Biochemist: The target is a DUF4911 domain-containing protein from Actinomycetota, or possibly one domain of it, and the binder is an antibody Fv.

Target sequence: MPDRTTYEIVIRGRPSARLLRPLLDDFTFEHHDDGTTGLIGPVTDTAHLHGLLAHLASVNAEVISIAPLTDQSDHRPRSATP

Starting design: VH: QVQLQESGPGLVKPSETLSLTCTVSGFSVNIASWHWVRQAPGKGLEWLGVIFPDAFALYNTPFTSRLTISVDTSKNQFSLKLSSVTAADTAVYYCARQYSTAFDHWGQGTLVTVSS VL: EIVLTQSPDFQSVTPKEKVTITCRASQSIVKYLHWYQQKPDQSPKLLIKHATTLHSGIPSRFSGSGSGTDFTLTINSLEAEDAATYYCQQAFSMRTTFGQGTKLEIK

Predicted starting complex, target first:
Amino acid sequence: MPDRTTYEIVIRGRPSARLLRPLLDDFTFEHHDDGTTGLIGPVTDTAHLHGLLAHLASVNAEVISIAPLTDQSDHRPRSATP
Amino acid sequence: QVQLQESGPGLVKPSETLSLTCTVSGFSVNIASWHWVRQAPGKGLEWLGVIFPDAFALYNTPFTSRLTISVDTSKNQFSLKLSSVTAADTAVYYCARQYSTAFDHWGQGTLVTVSS
Amino acid sequence: EIVLTQSPDFQSVTPKEKVTITCRASQSIVKYLHWYQQKPDQSPKLLIKHATTLHSGIPSRFSGSGSGTDFTLTINSLEAEDAATYYCQQAFSMRTTFGQGTKLEIK
Repeated sequence: MPDRTTYEIVIRGRPSARLLRPLLDDFTFEHHDDGTTGLIGPVTDTAHLHGLLAHLASVNAEVISIAPLTDQSDHRPRSATP
Repeated sequence: QVQLQESGPGLVKPSETLSLTCTVSGFSVNIASWHWVRQAPGKGLEWLGVIFPDAFALYNTPFTSRLTISVDTSKNQFSLKLSSVTAADTAVYYCARQYSTAFDHWGQGTLVTVSS
Repeated sequence: EIVLTQSPDFQSVTPKEKVTITCRASQSIVKYLHWYQQKPDQSPKLLIKHATTLHSGIPSRFSGSGSGTDFTLTINSLEAEDAATYYCQQAFSMRTTFGQGTKLEIK
């Protein structure tokens, strides 16, 4: 993996900020209107990502999606499909 | 319609505690994150801290020892206390709502003057 | 701490001109950069979210661009009511910070 890649991790619900405290210094948290919570922040390597996911599992957070972000193409239009 | 309104004393003596309340209407205080921001006369915006829906608070580093942010869900309010104030704490204080990581609603602001 | 540096600090501008204000971050903040307008004796008003997204109700003469560390707010065809101070904000961390501000005045 690249040395630092920004990830967006979307989880179900609005978990307590106390339970997510290990991420507070490096991630931003946003509670969405659809009842999910977005976590955005840096991931240094695969082991770091696995550690983040293990922590989320340990607090019973249900991960909906995981996606790396880039500075230039984190938001691409979908190709048109019928 | 979401509205925020700051309230509290406009004059505070040095070494005392500055105390402000933000009253929220048109939206429930316990389902969003809420911020305090201040602006000294003629200066820029300075973030103070945030309170999360679970009442956990995170403070800007210089204020960690003096600042407390709290929430009262029964009154739909959140509050700021800043202890041991000096003239450097004279500012307009704003409360704001976080939405889509931005601050989409702000109170009118209230001037607090620290003076003997 | 993520530091935001705006340029210029002050600009005297003529109506109908294109105005550009820049914001540079001390590290990549991807697109988590917001712009605010503050008129004298008023609270800040959100203009642009996530570097490029125009907030609801904001005139289309305002636009934002950039990602990573370099961001720009553009006012196409300046109007007199746009005389204000403009702030950028990073929301890449919950410990958010603001730029120092850019004051625009009408010539």

Where is the site?

Structural biologist: It centres on target residues Arg14 to His31, spanning loop, helix and strand, beside a patch around target Thr6 and Ile40 to Pro42. All structures and binding outcomes here are computational estimates, not measurements. HC and LC mark the binder's heavy and light chains, each numbered sequentially.

Biochemist: What does the first round, HC Phe52Ile, do?

Structural biologist: This CDR-H2 phenylalanine rests against target Ala17 and Leu24. With isoleucine, predicted affinity falls relative to the parent, meaning the best design so far. No reliable pose emerges, but a smaller, branched side chain may cover that hydrophobic patch poorly.

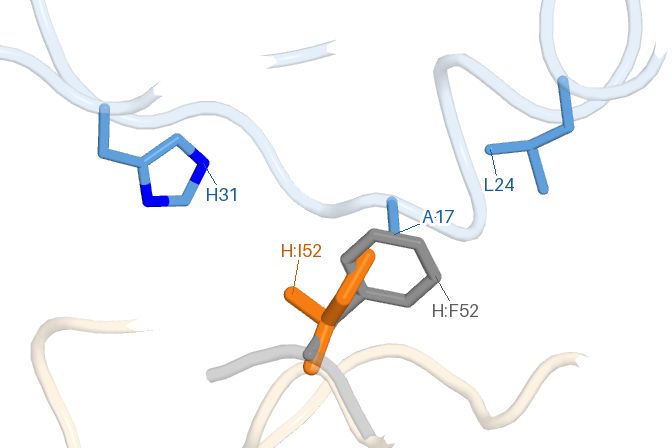
HC Phe52Ile overlaid on the parent's pose, with the old side chain gray, the new one orange, and target Ala17, Leu24 and His31 blue. Here and below, any dashes link polar atoms that lie close in one sampled model; the text follows the consensus of the predictions, so the two can differ.

Biochemist: And LC Val30Tyr?

Structural biologist: The valine, in CDR-L1, sits against target Thr6. The variant is predicted to bind worse. Its placement is uncertain; tyrosine is perhaps too bulky here.

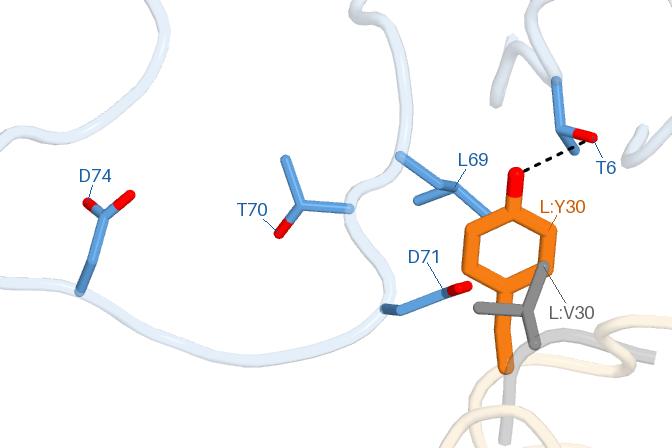
LC Val30Tyr with target Thr6, Leu69 and Asp71.

Biochemist: What about LC Ser93Met?

Structural biologist: This CDR-L3 serine grazes target Leu24, Asp25, Phe27 and Thr28. The modelled interface improves, and the variant becomes the parent. Methionine only brushes target Asp25 through Thr28, so the contacts don't explain the gain.

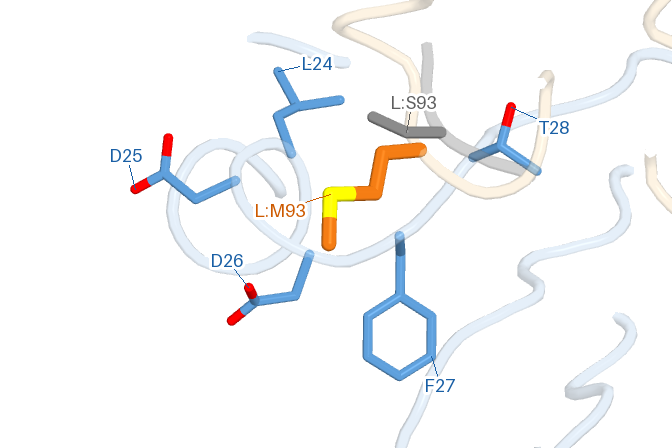
LC Ser93Met with target Leu24 through Thr28.

Biochemist: How does HC Phe52Leu fare?

Structural biologist: In this parent the ring lies against target Ala17, Leu24 and Phe29. Predicted affinity falls sharply, with no dependable pose. Since both aliphatic replacements lose ground, the patch probably needs a broad aromatic face as well as hydrophobicity.

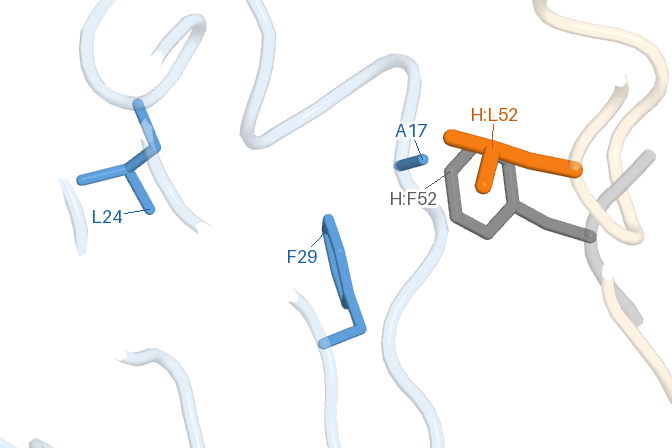
HC Phe52Leu with target Ala17, Leu24 and Phe29.

Biochemist: And HC Ile31Phe, in CDR-H1?

Structural biologist: The isoleucine lightly touches target Arg14 and His31. By the model, the variant is less likely to bind. Phenylalanine only skims target Arg14, and HC Leu58 loses its packing on target Leu24, so the larger ring may shift how the heavy chain sits.

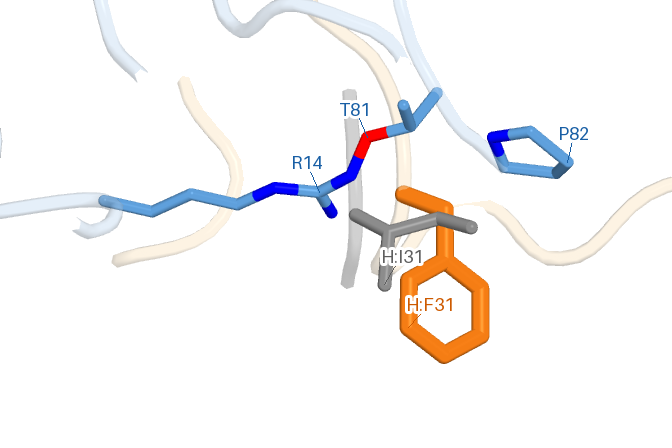
HC Ile31Phe with target Arg14, Thr81 and Pro82.

Biochemist: What happens with HC Asp54Tyr?

Structural biologist: This CDR-H2 aspartate nestles against target Ser16 and Ala17, hydrogen bonding to that serine and to the backbone of target Ala17 and Arg18. The modelled interface deteriorates greatly, leaving no trustworthy pose. A compact carboxylate suits backbone amides near the start of a helix, and tyrosine probably cannot reproduce that fit.

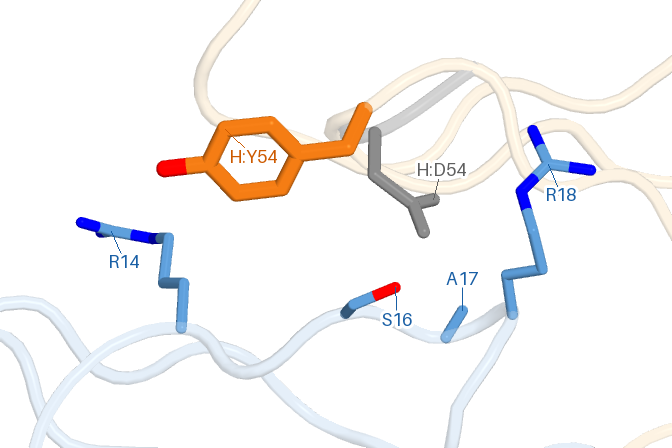
HC Asp54Tyr overlaid on the parent's pose, with target Ser16, Ala17 and Arg18.

Biochemist: And HC Ser33Gly?

Structural biologist: The serine, in CDR-H1, hydrogen bonds to target His31. The glycine variant is predicted to bind far worse and cannot be placed reliably. Losing the hydroxyl and loosening the backbone could both contribute.

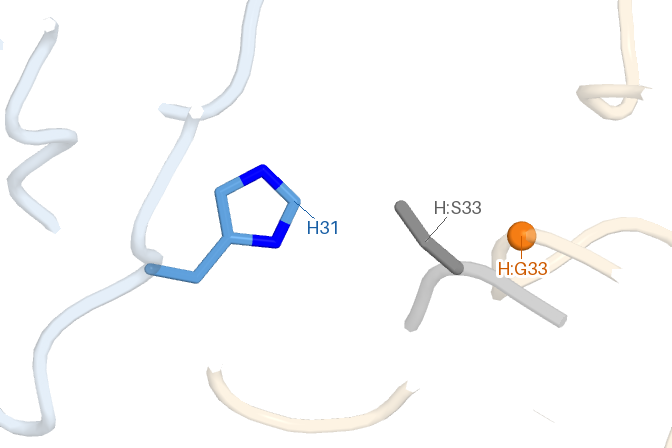
HC Ser33Gly with target His31.

Biochemist: What does HC Phe56His do?

Structural biologist: This CDR-H2 ring lies across target Ala17, Arg18, Arg21 and Leu24. Predicted affinity falls steeply. The pose is unresolved, but the smaller, more polar histidine presumably suits those hydrophobic residues and the arginines' carbon chains less well.

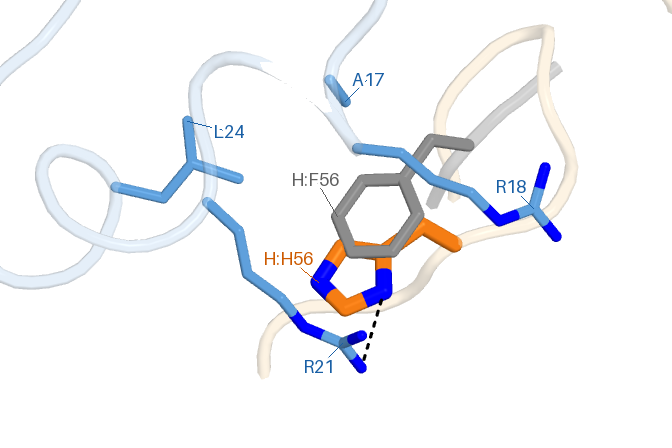
HC Phe56His with target Ala17, Arg18, Arg21 and Leu24.

Biochemist: How about LC Thr53Ile?

Structural biologist: That CDR-L2 threonine makes no consistent contact with the target. Predicted affinity is about unchanged, and the parent stays. Isoleucine finds no lasting partner either, which likely explains the indifference.

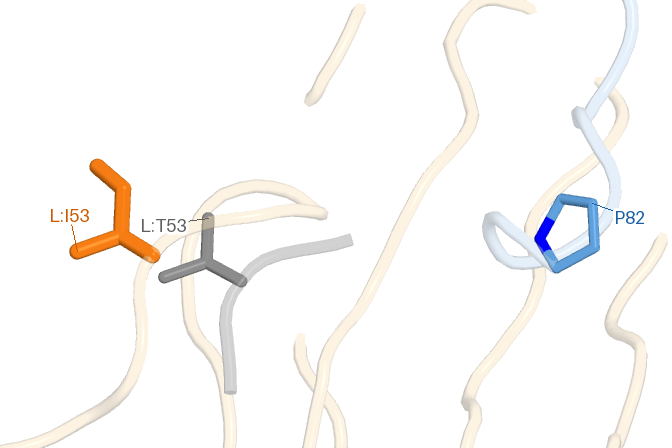
LC Thr53Ile with target Pro82.

Biochemist: And the substitution HC Ala32Gly?

Structural biologist: The alanine just reaches target His31 from CDR-H1. With glycine, the modelled interface deteriorates. That light contact disappears, as does the packing of HC Phe52 on target Leu24, suggesting that the methyl group helps hold the loops in shape.

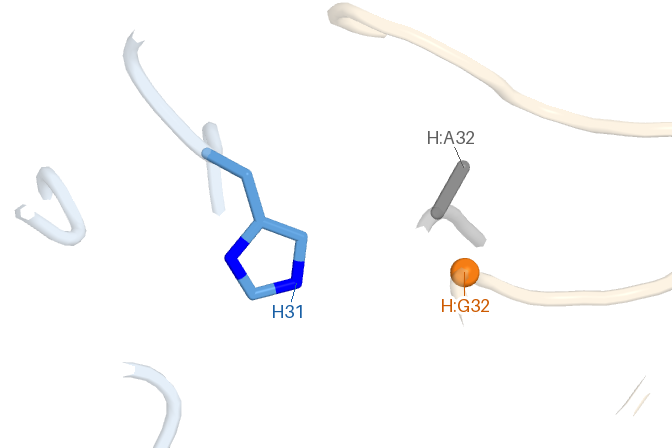
HC Ala32Gly with target His31.

Biochemist: What about LC Phe92Tyr?

Structural biologist: This CDR-L3 ring rests on target Thr6, Gly41 and Pro42. The variant is predicted to bind far better and becomes the parent. Tyrosine keeps that packing and adds a hydrogen bond to target Thr6. The likely advantage is that an already seated ring delivers its hydroxyl directly to a polar partner.

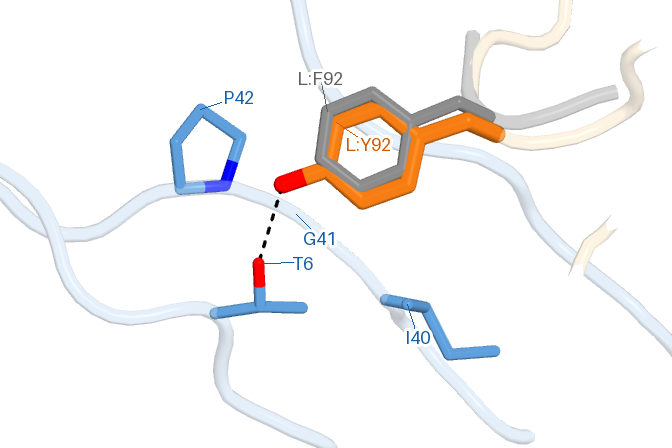
LC Phe92Tyr with target Thr6, Ile40, Gly41 and Pro42.

Biochemist: How does LC Ser28Thr fare?

Structural biologist: The CDR-L1 serine hydrogen bonds to target Asp71. By the model, binding is about as likely as before, so serine stays. Threonine merely brushes that aspartate, implying that the bond contributes little.

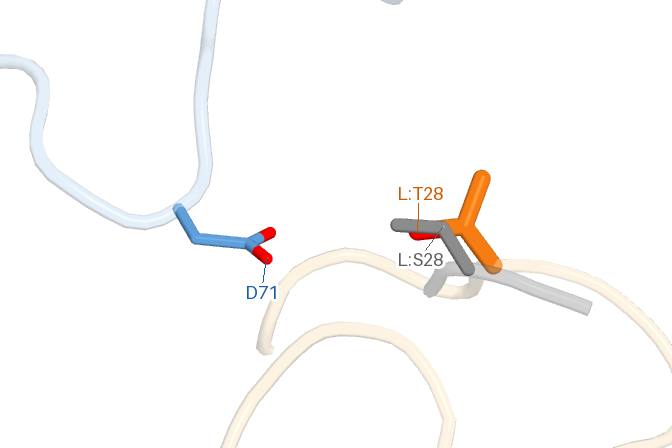
LC Ser28Thr with target Asp71.

Biochemist: And LC Met93Gln?

Structural biologist: The methionine skims target Asp25 through Thr28. Predicted affinity rises, and glutamine is carried forward. It lightly touches target Asp25 and Thr28, while neighbouring LC Met94 gains packing on target Leu24 and loses a backbone hydrogen bond with target Phe27. The loop may settle differently, though the contacts give no clear cause.

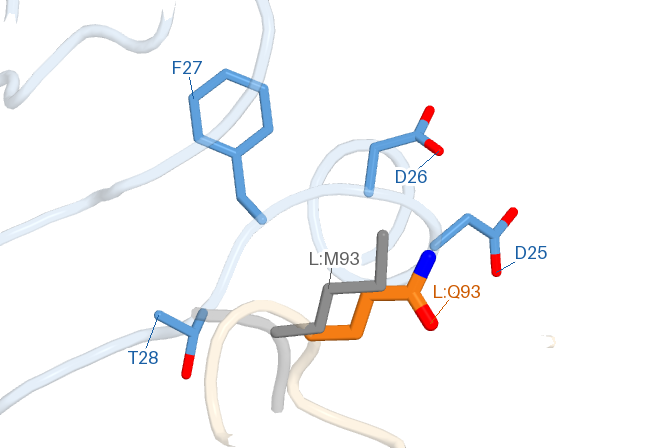
LC Met93Gln with target Asp25 through Thr28.

Biochemist: What happens with HC Ser100Leu?

Structural biologist: This CDR-H3 serine sits against target Glu30 and hydrogen bonds to it. Predicted affinity holds roughly level, and the parent is kept. Leucine gives up the bond but packs against target Glu30 and Pro77, while LC Tyr32 gains packing and a hydrogen bond with target His75. However, HC Tyr99 loses its packing on target Pro82, as does LC Met94 on target Leu24. The changes plausibly cancel.

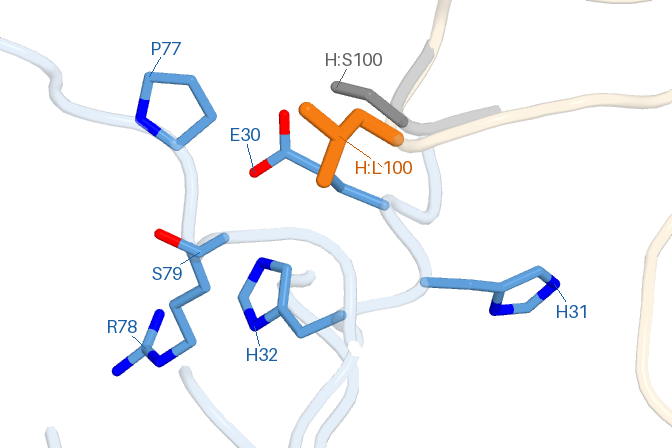
HC Ser100Leu with target Glu30, His31 and Pro77.

Biochemist: And HC Ile31Gly?

Structural biologist: In this parent the isoleucine only grazes target Arg14. The variant is predicted to bind about equally well and isn't adopted. Glycine brushes target Arg14 and Pro82, while packing lapses between HC Pro53 and target His31, and between LC Met94 and target Leu24. This position apparently tolerates losing its side chain better than gaining a ring.

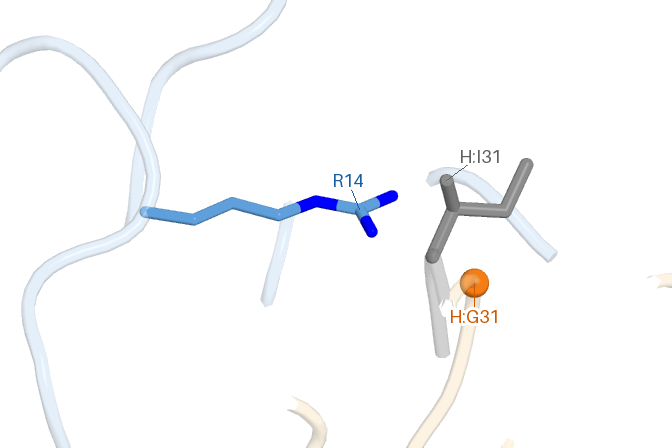
HC Ile31Gly with target Arg14.

Biochemist: What does HC Leu58Ile do?

Structural biologist: The CDR-H2 leucine leans on target Leu24. By the model, the substitution makes binding less likely. Isoleucine still reaches that residue, but HC Phe52 no longer packs there, and HC Pro53 and HC Tyr99 lose their packing on target His31 and Pro82, respectively. Branching nearer the backbone may nudge the heavy chain out of position.

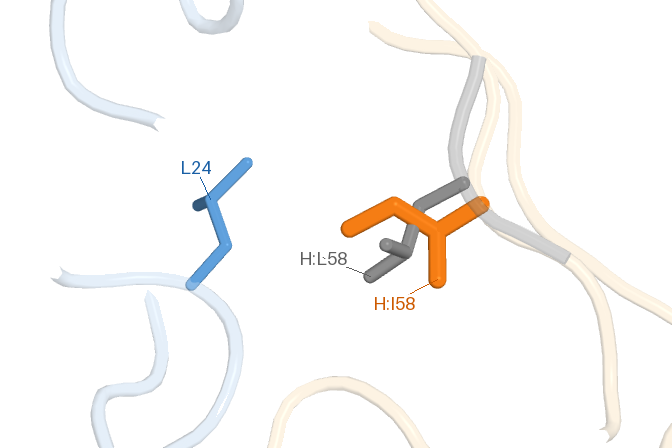
HC Leu58Ile with target Leu24.

Biochemist: How about the round with LC Tyr92Phe?

Structural biologist: The tyrosine covers target Thr6, Gly41 and Pro42 and hydrogen bonds to the threonine. Predicted affinity falls a long way. Phenylalanine retains the packing and also reaches target Ile40, but the bond is gone. So are the hydrogen bonds from HC Asp54 to target Ser16 and HC Gln98 to target Phe29, and the packing of HC Pro53 on target His31. The hydroxyl may therefore help seat the whole Fv.

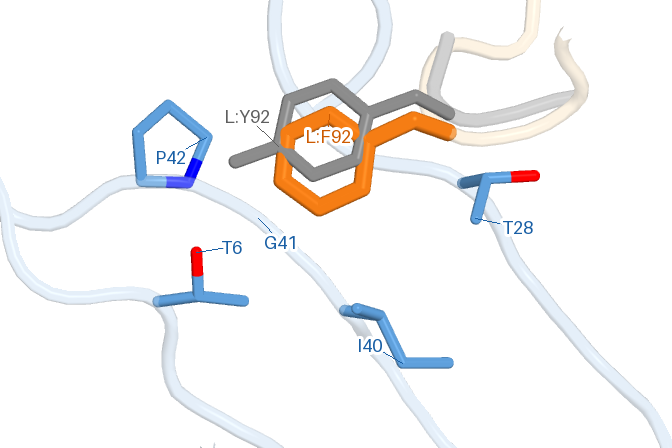
LC Tyr92Phe with target Thr6, Ile40, Gly41 and Pro42.

Biochemist: And HC Gln98Trp?

Structural biologist: This CDR-H3 glutamine hydrogen bonds to the backbone of target Phe29. The modelled interface deteriorates. Tryptophan makes only glancing contact with target Thr28 and Phe29, and CDR-H2 loses packing on target Leu24 and His31. A slender amide probably fits beside this strand better than a bulky indole.

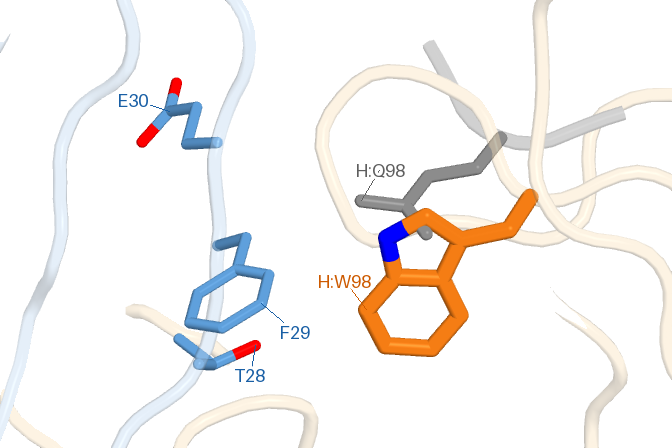
HC Gln98Trp with target Thr28, Phe29 and Glu30.

Biochemist: Which design ranks highest overall?

Structural biologist: The one carrying LC Tyr92 and LC Gln93. It has a confidently modelled interface and is predicted to bind far better than the start.

Its sequence: VH: QVQLQESGPGLVKPSETLSLTCTVSGFSVNIASWHWVRQAPGKGLEWLGVIFPDAFALYNTPFTSRLTISVDTSKNQFSLKLSSVTAADTAVYYCARQYSTAFDHWGQGTLVTVSS VL: EIVLTQSPDFQSVTPKEKVTITCRASQSIVKYLHWYQQKPDQSPKLLIKHATTLHSGIPSRFSGSGSGTDFTLTINSLEAEDAATYYCQQAYQMRTTFGQGTKLEIK

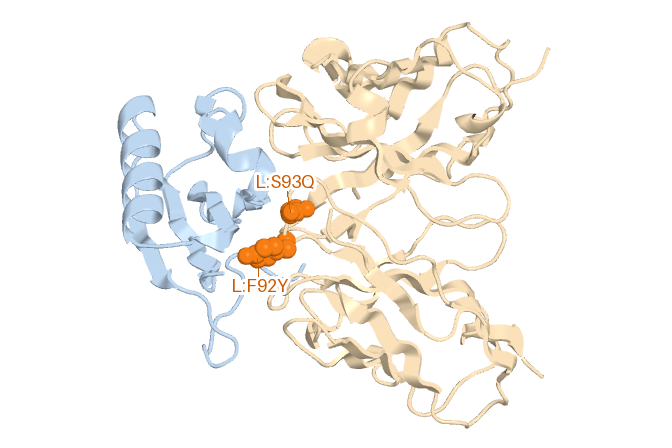
The whole final complex, target pale blue and binder pale orange, with LC Phe92Tyr and LC Ser93Gln as orange spheres.

Biochemist: So what does this target want from a binder?

Structural biologist: The predictions favor tyrosine at LC 92, packing over target Gly41 and Pro42 and hydrogen bonding to target Thr6. At LC 93 they prefer glutamine to methionine, and methionine to serine. Around target Ala17 and Leu24 they favor phenylalanines at HC 52 and HC 56, with leucine at HC 58. Well-fitted polar groups complete the interface: HC Asp54 for target Ser16 to Arg18, HC Ser33 for target His31, and HC Gln98 for the backbone of target Phe29. LC Met94 adds hydrophobic packing and LC Arg95 a salt bridge to target Asp25, though no round tests either.

They argue against aliphatic replacements at HC 52, histidine at HC 56, isoleucine at HC 58, glycine at HC 32 or HC 33, and large aromatics at LC 30, HC 31, HC 54 or HC 98. LC 28, LC 53 and HC 100 look more tolerant, each on the evidence of a single substitution.